# Mutations in a minibinder against a Hyphomicrobiales nucleotidyltransferase family protein

Target sequence: MSNHLRYSGASADSQSKALEAIIRDQAVLMVVLVGLRDLALPDHLLVAGAIYNQVWNALTDRPTLTGVNDIDVFYFDDADIGWDAEDRVIKTCEQRFANLPVPVQVRNQARVHLWFEDKFGSPFTPLSSSAEMLGRYASTSHAVGARLNADDSMTIVAPFGLDDLFSFRIMPNPVLDNRALHTKKCAQAKAIWPELTVVPWPDVPQR

Starting binder, 73 residues: MSIREEVEELINKILDILAEIESKTKKNKTQQVLTIQEYMQVAPKMSEKSLEDLLEILKKILERVEEELKKVQ

This is the structural model for those sequences.
Amino acid sequence: MSNHLRYSGASADSQSKALEAIIRDQAVLMVVLVGLRDLALPDHLLVAGAIYNQVWNALTDRPTLTGVNDIDVFYFDDADIGWDAEDRVIKTCEQRFANLPVPVQVRNQARVHLWFEDKFGSPFTPLSSSAEMLGRYASTSHAVGARLNADDSMTIVAPFGLDDLFSFRIMPNPVLDNRALHTKKCAQAKAIWPELTVVPWPDVPQR
Amino acid sequence: MSIREEVEELINKILDILAEIESKTKKNKTQQVLTIQEYMQVAPKMSEKSLEDLLEILKKILERVEEELKKVQ
Repeated sequence: MSNHLRYSGASADSQSKALEAIIRDQAVLMVVLVGLRDLALPDHLLVAGAIYNQVWNALTDRPTLTGVNDIDVFYFDDADIGWDAEDRVIKTCEQRFANLPVPVQVRNQARVHLWFEDKFGSPFTPLSSSAEMLGRYASTSHAVGARLNADDSMTIVAPFGLDDLFSFRIMPNPVLDNRALHTKKCAQAKAIWPELTVVPWPDVPQR
Repeated sequence: MSIREEVEELINKILDILAEIESKTKKNKTQQVLTIQEYMQVAPKMSEKSLEDLLEILKKILERVEEELKKVQ
């Protein structure tokens, strides 16, 4: 019996172990994690869609990378927040991951406040780490990251826990004005994984 | 042939083709070779279902490198 909810409501430790096991069973994710460790990008994290879509694929027996168009990677380096420094990291990662089936998209989280308002129309206070960006995601379920450590252990970062992810629930996080993004991503995800429960963006401001 | 043996065979074939392309063209294939070697390092710990997915990724890579080799012969 395929029970996609078999980790829903489990302890935080059990869910963290399940997530690590799923990630380690995904060849493309492991190649990215190993490559990022080898490059030693400061405060790097493999984040978001590459993780949560692959969890949903694994738990519903769908092919690897279903719904994954790119792999998002954060790093945090405030020693040089210029465009050229980030561009060199981006080009290095393009070469390192050129033979993967989807592109790896790399962004310095120390630079987000420099371009966010021009792109999205809202102010964005500076970050102090890659993990801090996860707290500003449109959905609590999407706020997940991973890194491989030097001793081959895995660090999982999930500021809102993993229960929404393992419950197949897309829960809005209204800390930023992400109604349109939430609506779009939920519709796209539901079309791929009808098993998902989508919680709509609130009509009134949340605290 | 087991799924593990099929994956290993495809990896080795891709590495041989990359080496031949590099020899004939002097194009640097180091990053492509490293990626294929990383698949080889992670595959032993993977489930058979995930190895089937990896095999499909490797088949697509094989097609691309075979096409590249044909163009330089």

The site on this nucleotidyltransferase family protein combines a nonpolar helical patch (A27, M30, V31, V34) with charged D25 and R96 and the loop segments D61–L65 and A98–P101. The binder meets it with helices 2 and 3 and their connecting loop. Every structure and outcome here is computed rather than measured. All mutations are in the binder.

## 1. M46E and I61V

Loop residue M46 rests on target A27, and I61 in helix 3 on target N99. The predicted outcome of M46E with I61V is a large loss of affinity. V61 keeps its contact. E46 hydrogen-bonds to the target Q26 backbone but sits beside target D25, suggesting charge repulsion.

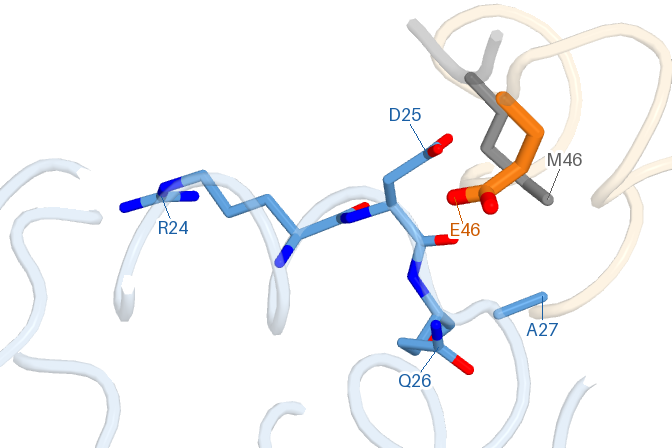
M46E near target D25, Q26 and A27, with the old side chain gray, the new one orange and target residues blue. Only one of the repeated predictions is pictured each time, with dashes for its possible hydrogen bonds; only those that persist from model to model count as bonds in the text.

## 2. M46R and D53S

M46 touches target A27, while D53 in helix 3 hydrogen-bonds to the target T64 backbone. After M46R and D53S, the modelled interface is much less stable. R46 only grazes target A21, S53 loses the hydrogen bond, and binder S47 loses its backbone bond to target D25. Either mutation could be responsible.

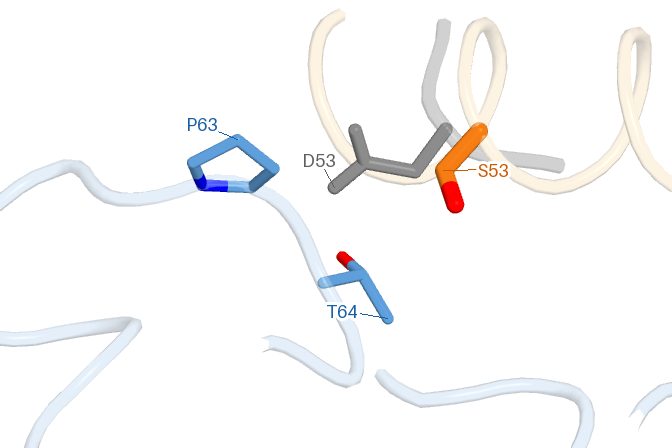
D53S beside target P63 and T64.

## 3. K49E and D53P

In helix 3, K49 touches target D61 and bonds to the target R62 backbone, and D53 bonds to target T64. Under K49E and D53P, predicted affinity moves downward. Both hydrogen bonds disappear. Target D61 may repel the glutamate, and proline may distort the helix.

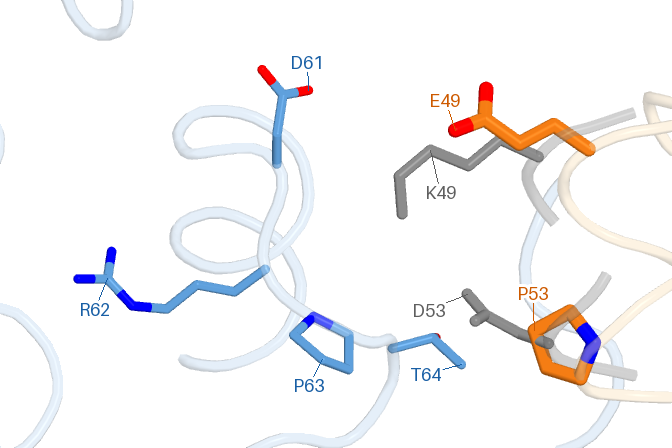
K49E and D53P along target D61–T64.

## 4. Y39F and K45I

In helix 2, Y39 lies against target A27 and V31, while K45 has no lasting contact. Y39F with K45I is expected to leave the binder binding more tightly, and this design becomes the running best. F39 adds target V28 and L100, whereas I45 merely brushes target R24. Removing the hydroxyl plausibly suits this nonpolar patch, though neither mutation is tested alone.

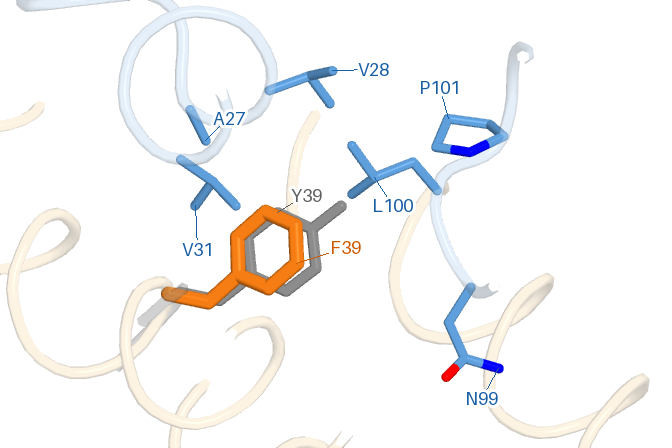
Y39F among target A27, V28, V31 and L100.

## 5. F39I and S47K

F39 covers the nonpolar patch, and loop residue S47 hydrogen-bonds to target D25 through both backbone and side chain. Together, F39I and S47K appear in the prediction to strongly disfavor binding. I39 reaches only target V31, and K47 loses the side-chain bond, so both nonpolar and polar anchoring probably suffer.

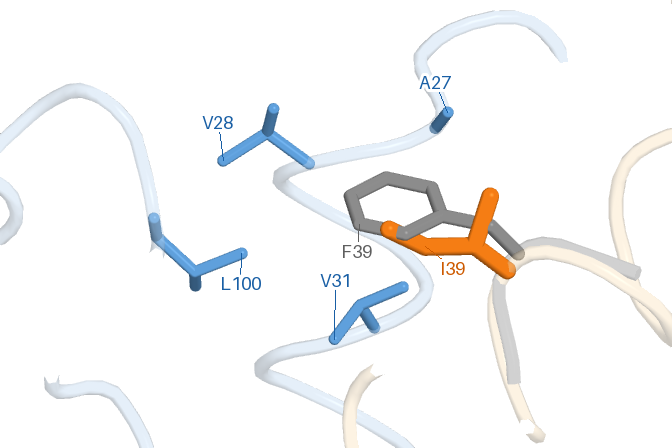
F39I among target A27, V28, V31 and L100.

## 6. Q32I and S50H

Q32 in helix 2 touches target A98 and N99, and S50 in helix 3 bonds to the backbone and side chain of target D25. With Q32I and S50H, computed binding goes down sharply. I32 loses target A98, and H50 loses the backbone bond, perhaps because its ring is too bulky for the serine's place.

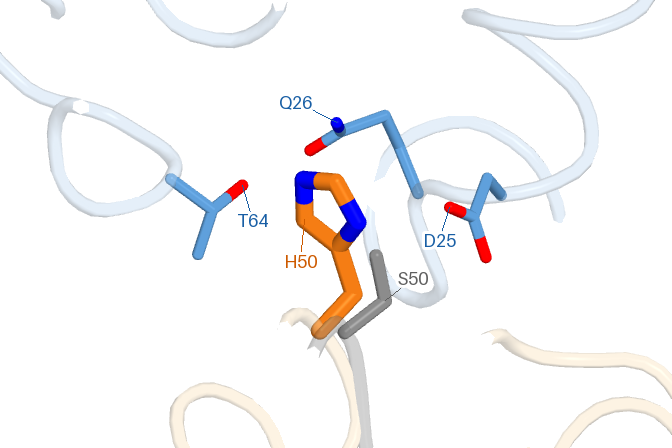
S50H near target D25, Q26 and T64.

## 7. T35I and L54F

T35 in helix 2 touches target V31 and L100 and hydrogen-bonds to target R96; L54 in helix 3 meets target A27. The prediction for T35I with L54F is a large loss of affinity. F54 gains no partner. I35 contacts target V31, R96 and F97 but has no hydroxyl to keep the hydrogen bonds, a likely cost.

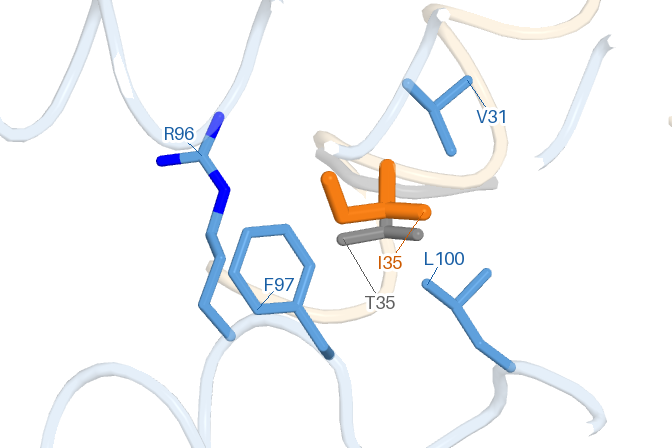
T35I among target V31, R96, F97 and L100.

## 8. T35S and E38V

T35 bonds to target R96, while E38, a turn along helix 2, lies on target V31 and V34 near target D38. The modelled interface after T35S and E38V is more stable, making this design the running best. S35 retains the bond to the target R96 backbone. V38 keeps both valine contacts and plausibly relieves repulsion, although the two contributions cannot be separated.

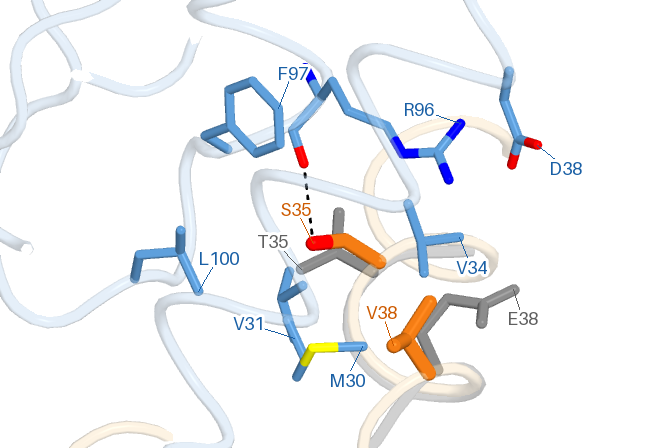
T35S and E38V near target V31, V34, D38 and R96.

## 9. Q31Y and M46R

Q31 in helix 2 touches target Q95 and bonds to target R96, and M46 contacts target A27. Under Q31Y and M46R, predicted affinity moves far downward. The binder cannot be placed reliably, so contacts offer no explanation.

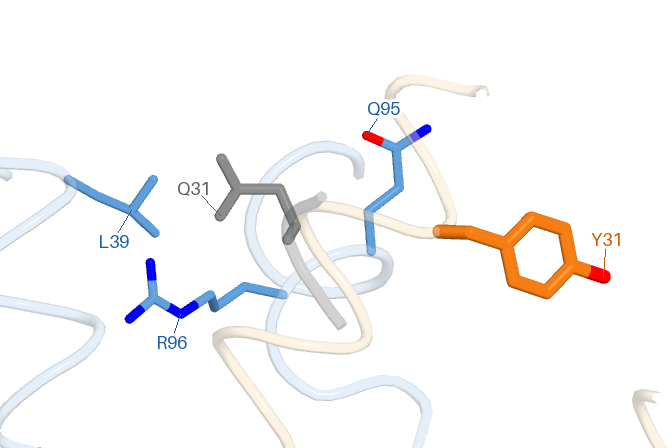
Q31Y overlaid on the earlier design's pose, near target L39, Q95 and R96.

## 10. Q31H and S35Y

Q31 and S35 both hydrogen-bond to target R96. Q31H with S35Y is predicted to leave the binder binding less tightly. Y35 spreads across target V31, R96 and F97 and bonds to the backbones of target A98 and L100. Neither new residue bonds to target R96, however, which may outweigh the added contacts.

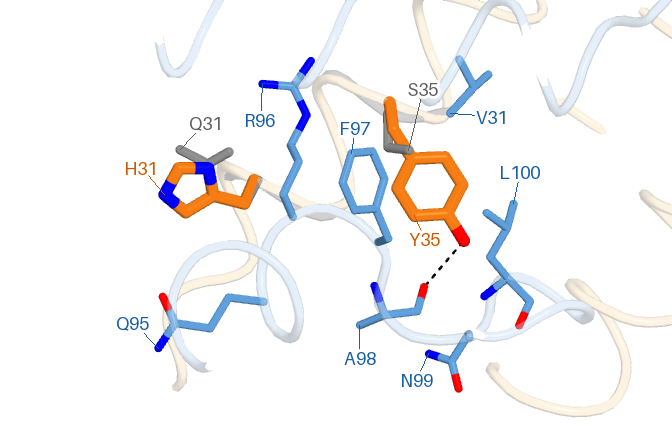
Q31H and S35Y beside target V31 and Q95–L100.

## 11. S35R and K49Y

S35 bonds to the target R96 backbone, and K49 leans on target D61. Taken together, S35R and K49Y strongly disfavor binding in the model. No dependable pose emerges. Arginine may be too large here, or repelled by target R96.

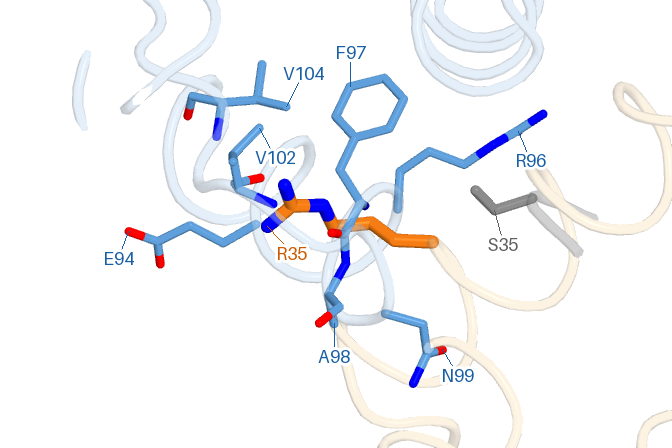
S35R overlaid on the earlier design's pose, near target R96–N99.

## 12. D53A and I61P

D53 bonds to the target T64 backbone, and I61 touches target N99. With D53A and I61P, predicted binding goes down. A53 scarcely reaches its partner, while P61 still meets target N99. The missing hydrogen bond or proline strain in helix 3 could explain the decline.

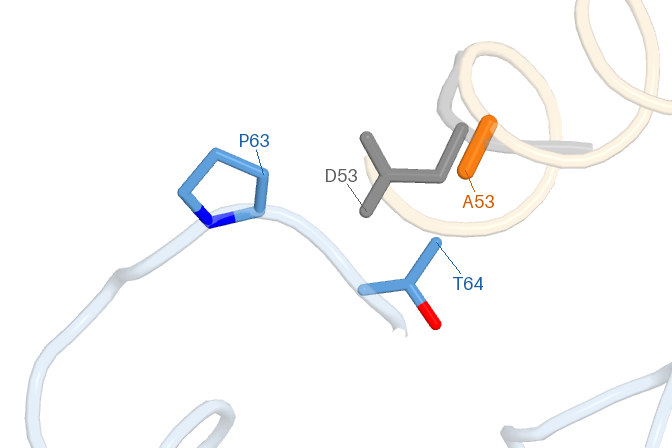
D53A beside target P63 and T64.

## 13. F39R and R64L

F39 now rests on target A27 and V31, and R64 in helix 3 bonds to the target N99 backbone. The computed outcome of F39R with R64L is a large loss of affinity. The binder's placement is uncertain, but charge on the nonpolar patch is probably costly, and leucine's side chain cannot hydrogen-bond.

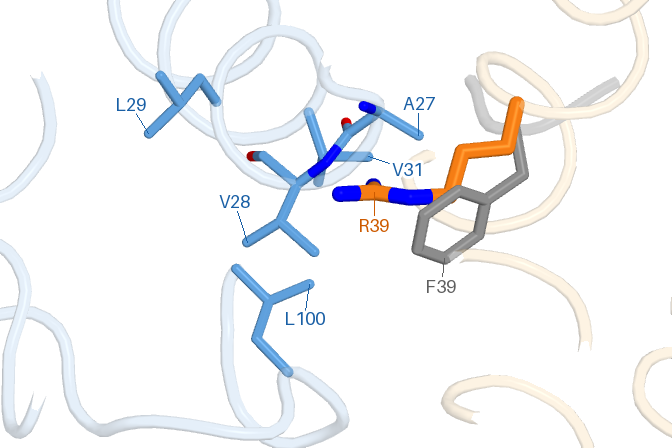
F39R overlaid on the earlier design's pose, near target A27, V28, V31 and L100.

## 14. V38A and I45K

V38 contacts target V31 and V34, while I45 just skims target D25. After V38A and I45K, the modelled interface is about as stable as before, and the running best stands. A38 keeps both contacts, and K45 forms a salt bridge with target D152. Both changes may be tolerated, or their effects may cancel.

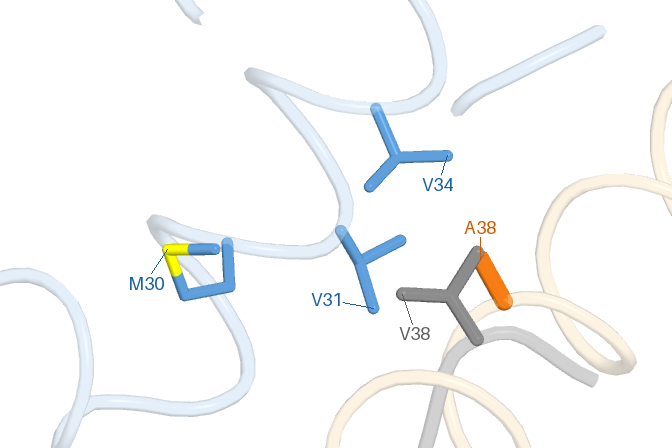
V38A against target M30, V31 and V34.

## 15. I36V and M46R

I36 in helix 2 lightly touches target N99, and M46 sits on target A27. Under I36V and M46R, expected affinity moves downward. V36 settles against target N99, but R46 gives up target A27. As in design 2, binder S47 loses its backbone bond to target D25, suggesting that arginine unsettles the loop.

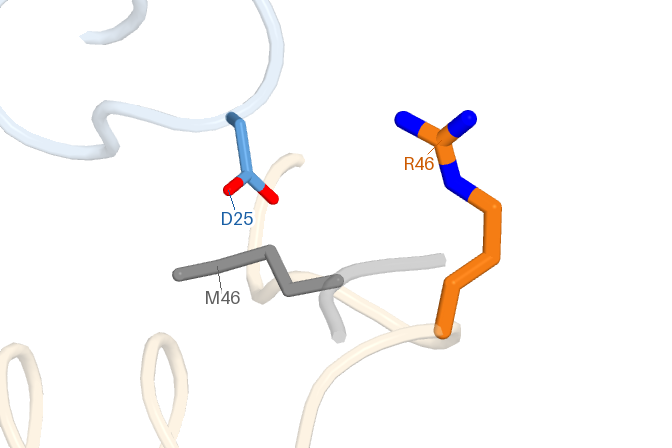
M46R near target D25, with the old binder overlaid on the new pose.

## 16. V38R and S47H

V38 lies on target V31 and V34, and S47 bonds to target D25. V38R with S47H is predicted to leave the binder binding far less tightly. There is no trustworthy pose to inspect, though both larger side chains could crowd the interface.

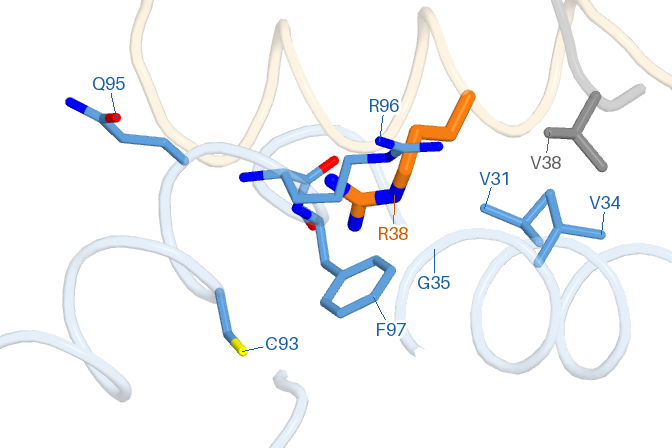
V38R overlaid on the earlier design's pose, near target V31, V34 and R96.

## The best design and what the target favors

Design 8 is the overall best. It carries T35S, E38V, Y39F and K45I, has a confidently modelled interface, and is predicted to bind far better than the starting binder.

Final sequence: MSIREEVEELINKILDILAEIESKTKKNKTQQVLSIQVFMQVAPIMSEKSLEDLLEILKKILERVEEELKKVQ

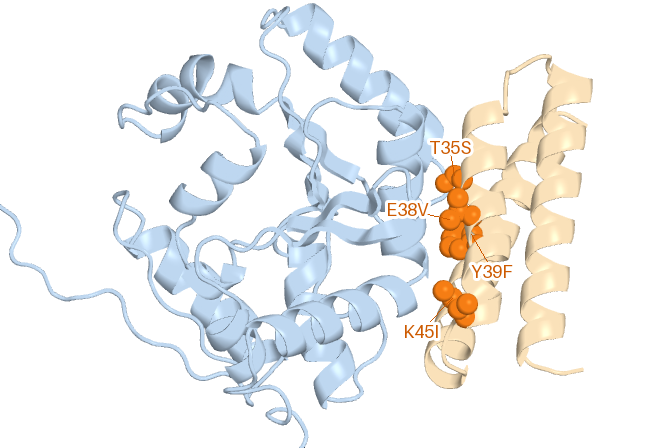
The final complex, with the target pale blue, the binder pale orange and the mutated side chains as orange spheres.

The predictions favor a nonpolar face on helix 2 against target A27, M30, V31 and V34: phenylalanine at binder position 39 and a small uncharged residue at 38, supported by V42. Around it they favor compact hydrogen-bonding groups, with binder Q31 and a small hydroxyl at 35 facing target R96, and binder S47 and S50 holding target D25. They also favor keeping M46 on target A27, K49 by target D61, and D53 bonded to target T64.

They disfavor charge at binder positions 39 and 46, arginine at 38, bulk at 35, 47 and 50, and proline in helix 3. Because every design changes two residues, these single-position preferences remain inferences.